# Reading a Protein Surface, One Substitution at a Time

The surface to be covered here is mostly the face of a β-sheet, with a short stretch of helix at its edge. It offers greasy patches, a few aromatic rings and several charged side chains, so a binder has to match both oil and charge. The target is an Rv3235 family protein from Micrococcaceae, and the binder is a 67-residue minibinder. Everything below, shapes and outcomes alike, is computed; none of it has been measured in a laboratory.

Target sequence: MDRIFRRPAVTASERKTVLELSHAVSRAVFEIIAGYRSVGQLAFVMEPECVKKLRAQAILQTGGYTLQPEPGTSHGQVRSLHLWPTLSGAYECSVIVAFKHRVRAVALRIEPWHGRWQITNVEMI

Starting binder sequence: NVIVSVGSEAEQLLQLIREALSSGDKDRLSLKRIERVVENIARSNDDPEERARLQAALAEVRARIAQ

Co-folded model of the target and the binder:
Amino acid sequence: MDRIFRRPAVTASERKTVLELSHAVSRAVFEIIAGYRSVGQLAFVMEPECVKKLRAQAILQTGGYTLQPEPGTSHGQVRSLHLWPTLSGAYECSVIVAFKHRVRAVALRIEPWHGRWQITNVEMI
Amino acid sequence: NVIVSVGSEAEQLLQLIREALSSGDKDRLSLKRIERVVENIARSNDDPEERARLQAALAEVRARIAQ
Repeated sequence: MDRIFRRPAVTASERKTVLELSHAVSRAVFEIIAGYRSVGQLAFVMEPECVKKLRAQAILQTGGYTLQPEPGTSHGQVRSLHLWPTLSGAYECSVIVAFKHRVRAVALRIEPWHGRWQITNVEMI
Repeated sequence: NVIVSVGSEAEQLLQLIREALSSGDKDRLSLKRIERVVENIARSNDDPEERARLQAALAEVRARIAQ
């Protein structure tokens, strides 16, 4: 039996928007944990519970202070980003970030929210 | 999938695993998250040698999780 109905394809524009958000968030999250960026800068794109969890992680690492990066401070570079659309209209993202002497990973969940995209889960690895 | 990469992705994933296994402070949940991320990415790798290397490294992660 042939299917006469097909799922709408994810648009290239939508995918690009989510990719750009995921790329920016993955870098920003590591800057937040390192104390160089306020979690408030991501609050507009993150679910409130996700903001709370990230803030708590940053406090554990920094003692709650915002630090000034020294000249030559290593900033993470995105080495690869894998983005998978889900049947619910969300995306799952895995990002590999390289630093001078180590590699880290972050997994993101991105969901549509009121005509925009919202981060609903961040798992730092 | 959309991949943004500089250099070999397999080498980056192997380094991620190597650092996680050498750390000693990774708990079981953190190792399971690493396993999930690497498995998901390795499924889209078209190079049989790279897949084999990644699966061998994943076996070490799985063994550590089982401890």

On the target, strand residues Arg79 to Trp84 run through the site, alongside Ser94, Ile96, Arg102 to Ala105, Ala107 and Glu123 to Ile125. Arg15 and Leu19 come from the helix. The binder brings a short N-terminal strand and two helices. The starting design has no reliable predicted placement on this surface, so its contacts can't be read.

Each candidate changes the working design, meaning the best one so far. Substituted residues are always the binder's.

## Q12L

Q: Position 12 lies on the binder's first helix. Sort Q12L, which trades a polar amide for a greasy side chain, into one of three bins: stronger binder, weaker binder, or no change.

A: Stronger binder, by a large predicted margin, and Q12L joins the working design. Gln12 had no readable contacts, but Leu12 now rests against the target's Arg79. A plausible reason is that leucine can cover the carbon-rich part of the arginine without leaving a polar group buried.

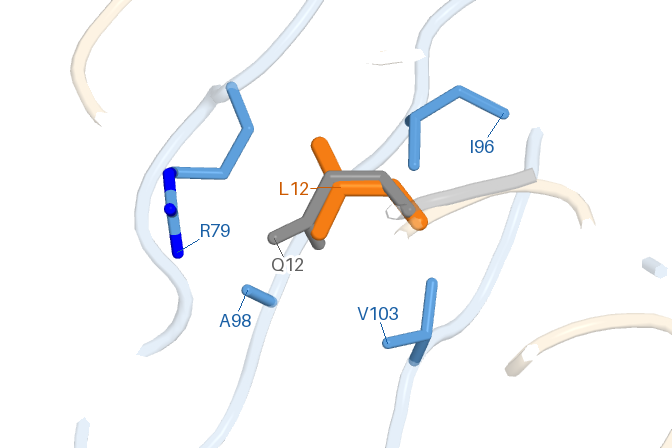
Close-up of Q12L near the target's Arg79, Ile96, Ala98 and Val103, with the old side chain gray, the new one orange and the target's residues blue. Each close-up shows one of several predicted models, with close polar atoms joined by dashes; the text counts only contacts that most of the models share.

## I3N and I34Y

Q: Ile3 is on the binder's N-terminal strand and Ile34 on its second helix. Would you expect I3N together with I34Y to help this binder engage the target?

A: No, the pair should hinder engagement, and the predicted loss is large. The working design stays as it was. Ile3 had nestled against the target's Leu19 and paired backbone to backbone with Leu81, while Ile34 covered Ile125. With both changed, no trustworthy placement remains. Polar asparagine probably suits the greasy Leu19 poorly, but the two effects can't be separated.

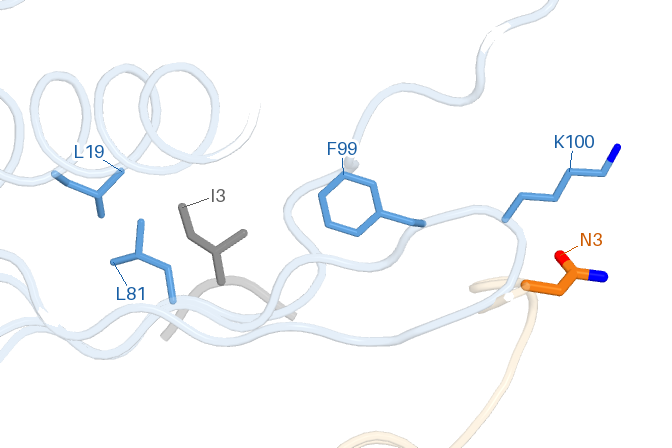
Close-up of I3N, laid onto the earlier design's pose, with the target's Leu19, Leu81, Phe99 and Lys100.

## N40F

Q: Asn40 sits on the binder's second helix. Does N40F, which swaps a small amide for an aromatic ring, reduce binding to the target?

A: Yes, it is predicted to reduce it greatly, so Asn40 stays. Asn40 lies against the target's Trp84. Phenylalanine might seem a natural partner for tryptophan, yet the model can no longer place the binder reliably. The extra bulk may be too much for this spot.

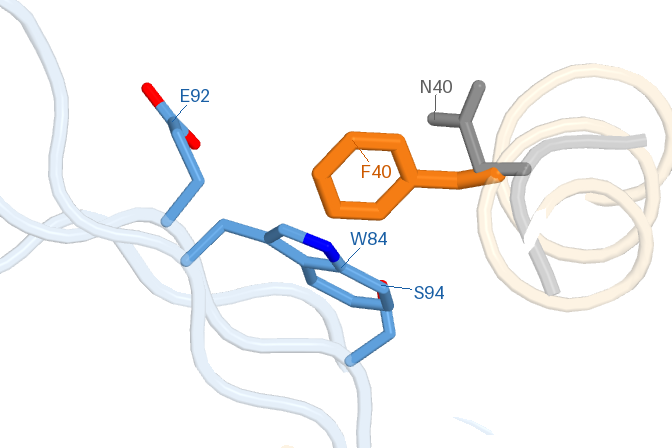
Close-up of N40F with the target's Trp84, Glu92 and Ser94.

## I41L

Q: Ile41 is next along the second helix. If you can, please tell me: with the I41L variant, does the binder become less sticky toward the target?

A: Yes, much less sticky, according to the prediction, and I41L is dropped. Ile41 had been in contact with the target's His82 and Ile96; the variant has no dependable pose to compare. Leucine is just as greasy and about the same size, so the difference in branching is the likeliest culprit.

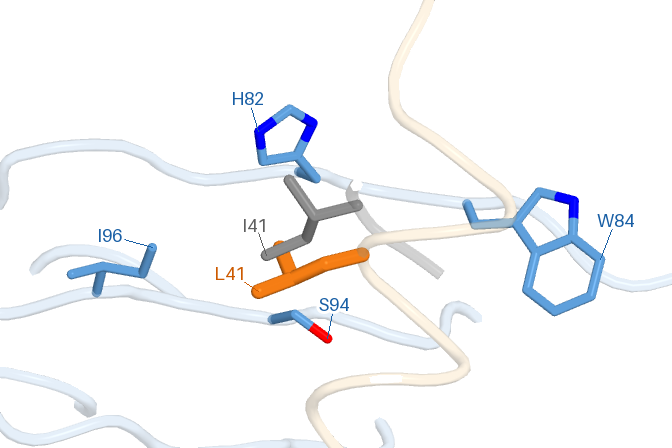
Close-up of I41L with the target's His82, Trp84, Ser94 and Ile96.

## E9D and L12I

Q: Both positions are on the first helix. Sort E9D with L12I, two conservative swaps, into one of three bins: stronger binder, weaker binder, or no change.

A: Weaker binder, with a large predicted drop, so neither is kept. Glu9 had hydrogen bonded to the target's Ser80 and His82 and lain against both, while Leu12 covered Arg79. The new pose is too uncertain to read. Aspartate keeps the charge but is one carbon shorter, which may cost it reach; the share owed to L12I is unknown.

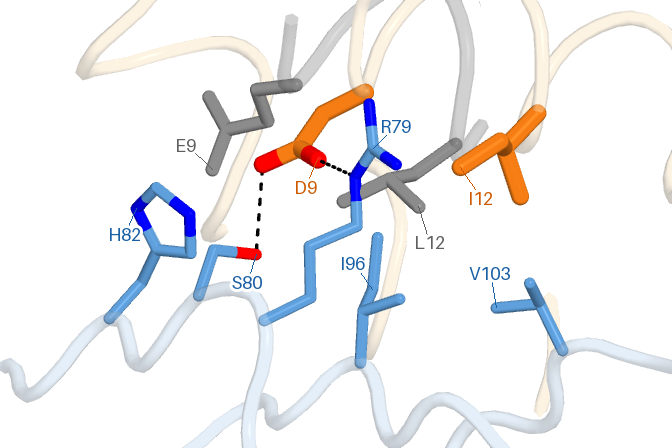
Close-up of E9D and L12I with the target's Arg79, Ser80, His82, Ile96 and Val103.

## I34M

Q: Here position 34, on the second helix, changes alone. Would you expect I34M to help this binder engage the target?

A: No, it should hinder engagement, and by a wide predicted margin. The working design keeps Ile34, which sits against the target's Ile125. Methionine is also greasy, but it is longer and more flexible, so it may fill the space beside Ile125 less neatly. The variant's own placement is unreliable.

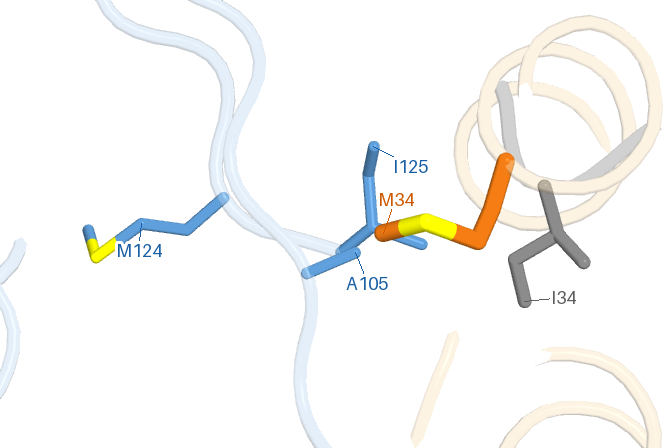
Close-up of I34M, laid onto the earlier design's pose, with the target's Ala105, Met124 and Ile125.

## V4I and S44T

Q: Val4 is on the N-terminal strand and Ser44 on the second helix. Each substitution adds one methyl group. Does V4I with S44T reduce binding to the target?

A: No, the pair is predicted to increase it, and both are carried forward. Val4 only grazed the target's Arg79 and Ser80; Ile4 lies against Leu81 and pairs with it backbone to backbone. Thr44 now reaches His82, where Ser44 had no lasting contact. Val6 also gains a backbone pairing with Arg79. The added greasy surface probably helps, though the credit can't be divided.

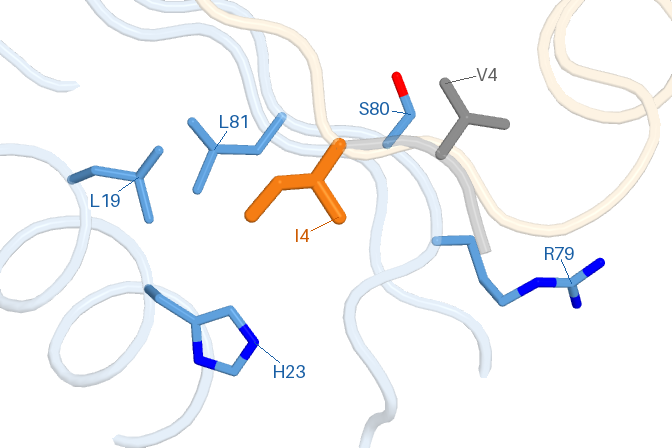
Close-up of V4I with the target's Leu19, His23, Arg79, Ser80 and Leu81.

## E9R and R36Q

Q: Glu9 is on the first helix and Arg36 on the second. One substitution reverses a charge and the other removes one. With E9R and R36Q, does the binder become less sticky toward the target?

A: Yes, it is predicted to be far less sticky, and the working design is unchanged. Glu9 bonds with the target's Ser80 and His82, and Arg36 forms a salt bridge with Glu123. Neutral glutamine cannot make that salt bridge, and arginine at position 9 puts positive charge near the target's Arg79. No clear pose survives to show which matters more.

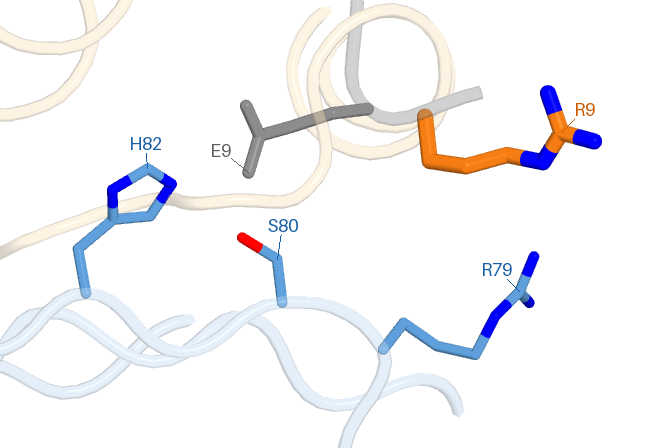
Close-up of E9R, laid onto the earlier design's pose, with the target's Arg79, Ser80 and His82.

## E19K

Q: Glu19 sits near the end of the first helix. Sort E19K, a charge reversal, into one of three bins: stronger binder, weaker binder, or no change.

A: Weaker binder, with a large predicted loss, so Glu19 remains. Its side chain lay along the target's Arg102 and hydrogen bonded to the backbone of Val103. Lys19 holds no lasting contact, and two neighbors slip as well: Leu16 leaves Val103 and Thr44 leaves His82. Lysine and Arg102 are both positive, so repulsion is a reasonable explanation.

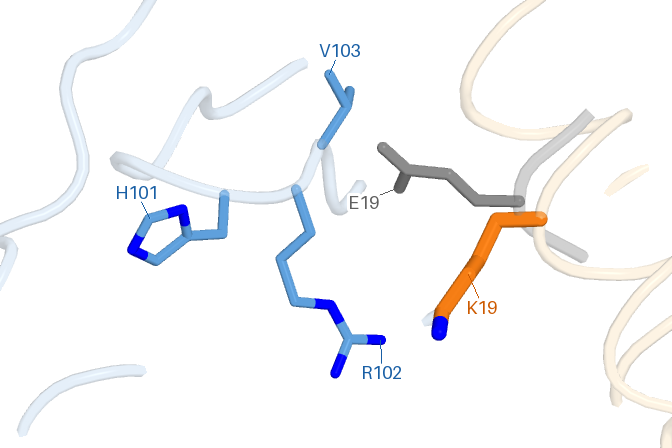
Close-up of E19K with the target's His101, Arg102 and Val103.

## V2W and R36Y

Q: Val2 is on the N-terminal strand and Arg36 on the second helix. Would you expect V2W with R36Y, two large aromatics, to help this binder engage the target?

A: No, the pair should hinder engagement badly, by prediction, and neither is kept. Tyr36 does find partners, bonding with the target's Glu92 and Asn121 and touching Ala107 and Glu123, but the salt bridge to Glu123 is gone. Trp2 merely brushes Lys100 and His101. The whole binder moves, and the backbone pairings of Ile4 with Leu81 and Val6 with Arg79 are lost. The new contacts apparently don't repay that.

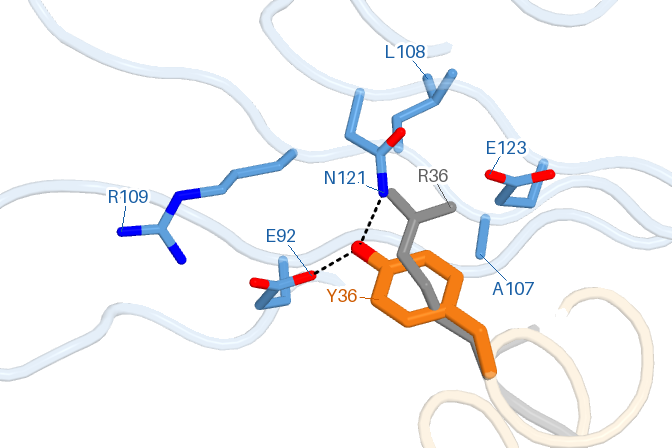
Close-up of R36Y, with the old binder laid onto the new pose, and the target's Glu92, Ala107, Leu108, Arg109, Asn121 and Glu123.

## N1Q and E19A

Q: Asn1 is in the loop that starts the chain, and Glu19 is on the first helix. Does N1Q with E19A reduce binding to the target?

A: Yes, it is predicted to reduce it strongly, so both are set aside. Gln1 gains a backbone pairing with the target's Leu83, and Ile4 now meets Val78. Thr44 trades its packing against His82 for a hydrogen bond. Ala19, however, only skims Arg102 and Val103. Alanine has neither the charge nor the reach of glutamate, which may outweigh the gains.

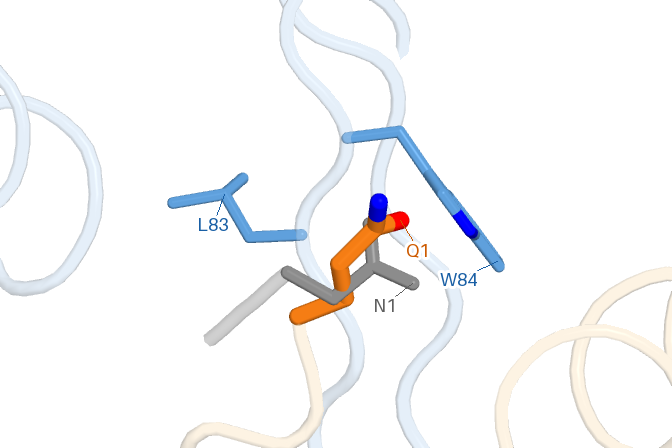
Close-up of N1Q with the target's Leu83 and Trp84.

## S5L, E9Y and L12M

Q: Ser5 is in the loop after the strand; Glu9 and Leu12 are on the first helix. With all three changed, does the binder become less sticky toward the target?

A: Yes, much less sticky in the prediction, and the working design stands. Ser5 made only light contact with the target's Arg79 and Ser80, but Glu9 bonded with Ser80 and His82, and Leu12 covered Arg79. The variant's pose can't be trusted. Tyrosine lacks glutamate's negative charge, one possible reason among three entangled changes.

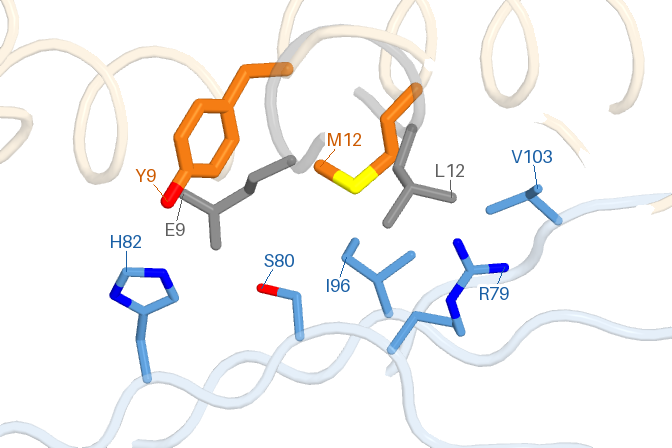
Close-up of E9Y and L12M, laid onto the earlier design's pose, with the target's Arg79, Ser80, His82, Ile96 and Val103.

## N1S, I3V and R33L

Q: Positions 1 and 3 are at the N-terminus, and Arg33 is on the second helix. Sort this trio into one of three bins: stronger binder, weaker binder, or no change.

A: Stronger binder, by prediction, and all three enter the working design. Arg33 had a salt bridge with the target's Glu123 and also covered Ile125. Leu33 gives up the salt bridge but still lies against both. Ser1 and Val3 touch the target lightly, as their predecessors did. Leucine may simply suit Ile125 better, but the trio was never split.

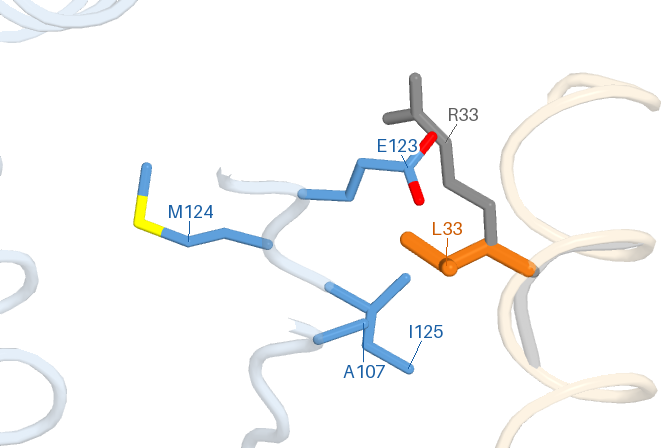
Close-up of R33L with the target's Ala107, Glu123, Met124 and Ile125.

## N40F on the revised design

Q: The same second-helix position is tested in a changed background. Would you expect N40F to help this binder engage the target now?

A: No, it should still hinder engagement, with a large predicted loss, and Asn40 stays. This time the pose is readable: Phe40 rests on the target's Trp84, just as Asn40 does. The contacts therefore don't explain the drop. Ring bulk remains a suspect, no more.

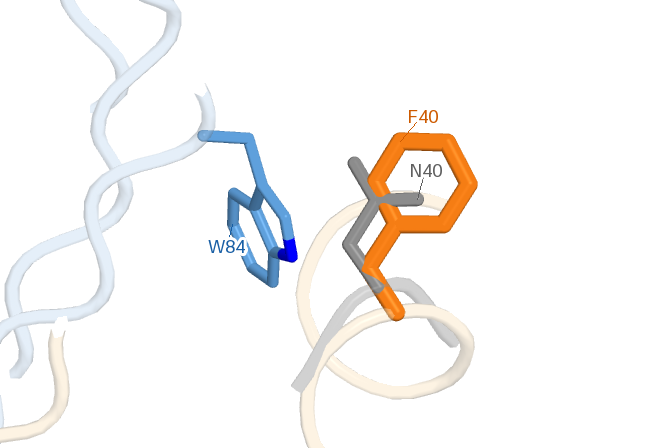
Close-up of N40F with the target's Trp84.

## K26L and I41L

Q: Lys26 is in the loop between the helices, and Ile41 is on the second helix. Does K26L with I41L reduce binding to the target?

A: Yes, it is predicted to reduce it greatly, and neither is adopted. Lys26 had no lasting contact with the target, whereas Ile41 touched His82, Ser94 and Ile96. The new placement is unclear. Losing isoleucine's shape at 41 may matter, but K26L changed too.

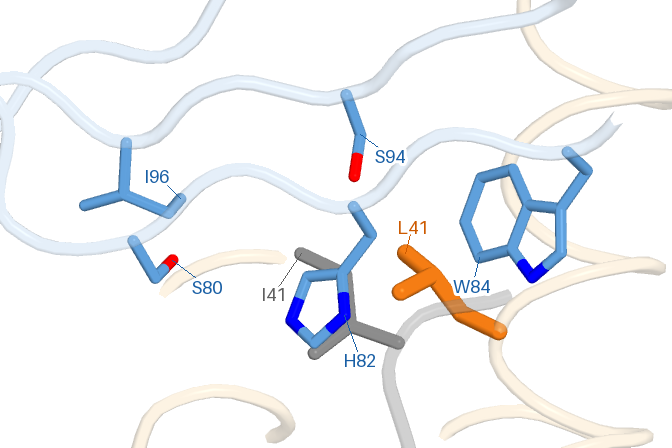
Close-up of I41L with the target's Ser80, His82, Trp84, Ser94 and Ile96.

## L12F and I41M

Q: One substitution falls on each helix, and both keep the side chain greasy. With L12F and I41M, does the binder become less sticky toward the target?

A: Yes, far less sticky, the model predicts, so the working design is retained. Phe12 leaves the target's Arg79 for Val103, and Met41 swaps His82, Ser94 and Ile96 for Trp84. The binder settles differently: Lys26 gains a salt bridge with Glu123, but Leu13 loses Ile96 and Gln15 loses Val103. Changes in size and shape probably drive the move.

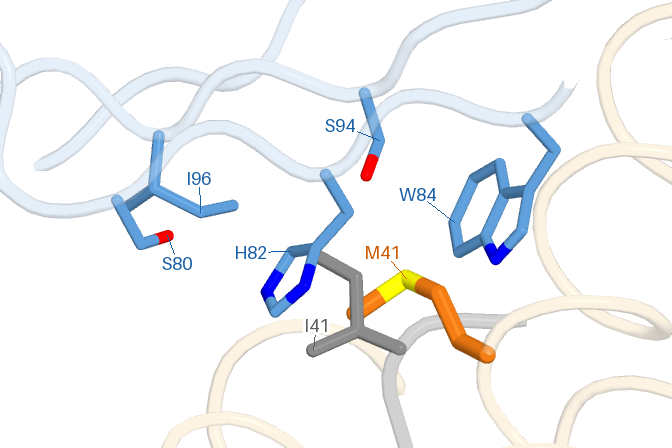
Close-up of I41M with the target's Ser80, His82, Trp84, Ser94 and Ile96.

## I41L alone on the revised design

Q: Now the second-helix isoleucine changes by itself in the current background. Sort I41L into one of three bins: stronger binder, weaker binder, or no change.

A: Weaker binder, again by a large predicted margin, and Ile41 stays. Leu41 keeps the target's His82 and Ser94 and adds Trp84, but loses Ile96. The binder shifts, so Glu9 moves off Ser80 and His82 onto Ile96, and Leu12 loses Arg79. A new salt bridge from Lys26 to Glu123 doesn't make up for it. Side-chain shape is again the likely cause.

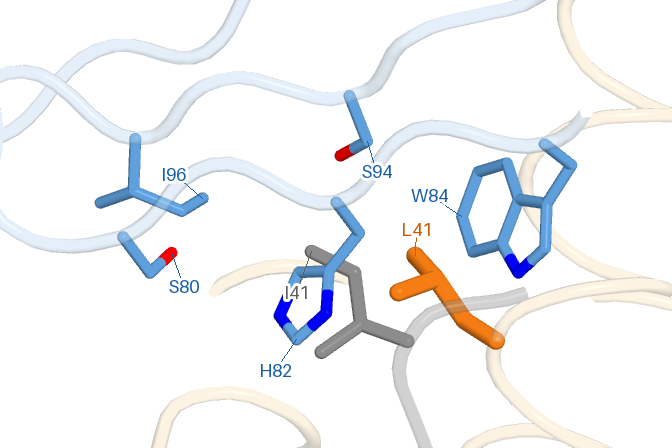
Close-up of I41L with the target's Ser80, His82, Trp84, Ser94 and Ile96.

## S5T

Q: Ser5 lies in the loop after the N-terminal strand. Would you expect S5T, which adds a methyl group, to help this binder engage the target?

A: No, predicted engagement seems unaffected, and the working design keeps Ser5. Thr5 grazes the target's Arg79 and Ser80, where serine had no lasting contact, and Val6 leans on Arg79. Such light touches probably add too little to matter.

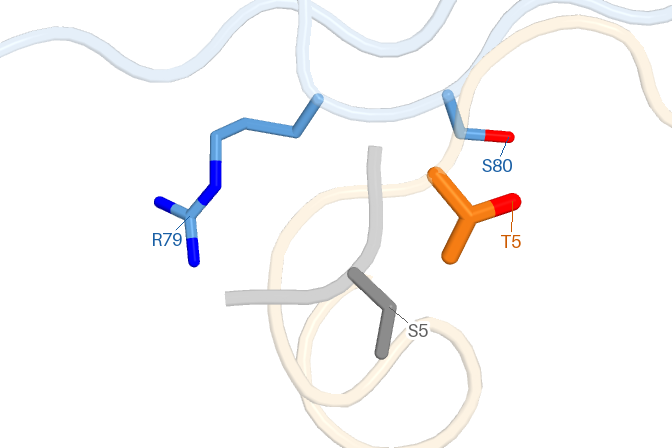
Close-up of S5T with the target's Arg79 and Ser80.

## The design that remains

The best design carries N1S, I3V, V4I, Q12L, R33L and S44T, and is predicted to be far better than the start, with a confident interface.

Final binder sequence: SVVISVGSEAELLLQLIREALSSGDKDRLSLKLIERVVENIARTNDDPEERARLQAALAEVRARIAQ

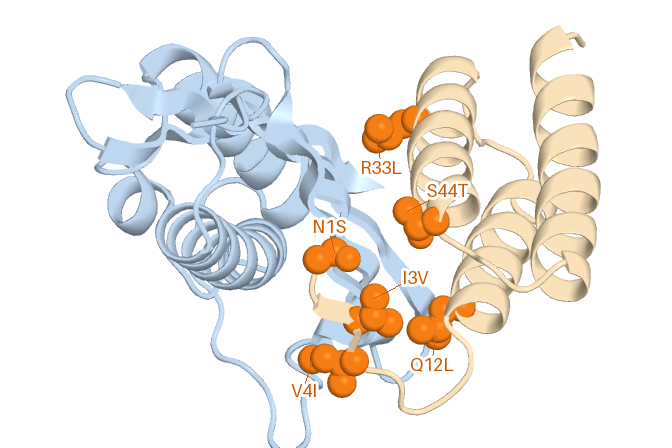
The whole final complex, with the target pale blue, the binder pale orange and the side chains that differ from the start shown as orange spheres.

## What this target wants from a binder

The predictions favor greasy side chains of a particular shape. On the second helix, Ile41 meets the target's His82, Ser94 and Ile96, and Ile34 meets Ile125. Leucine at 41 and methionine at 34 each fail alone, so greasiness by itself is not enough. On the first helix, leucine at 12 is clearly favored over glutamine beside Arg79; isoleucine, methionine and phenylalanine appear only in failed combinations, so their own effects are unknown. Leu13 and Leu16 add greasy contact with Ile96 and Val103.

Charge matters at fewer places. Glutamate at 19 serves Arg102 and the backbone of Val103; lysine there fails alone, and alanine fails alongside another change. Glutamate at 9, facing Ser80 and His82, and arginine at 36, paired with Glu123, also look worth keeping, though their replacements were never tested alone. Leucine at 33 is tolerated and perhaps helpful.

Beside Trp84, the predictions favor a modest asparagine at 40 and advise against phenylalanine. Along the N-terminal strand, small greasy residues at 3 and 4 accompany the gains, while position 5 is indifferent to threonine. Above all, be wary of counting new contacts: several candidates gain some and are still predicted to bind worse, often when the whole binder has moved.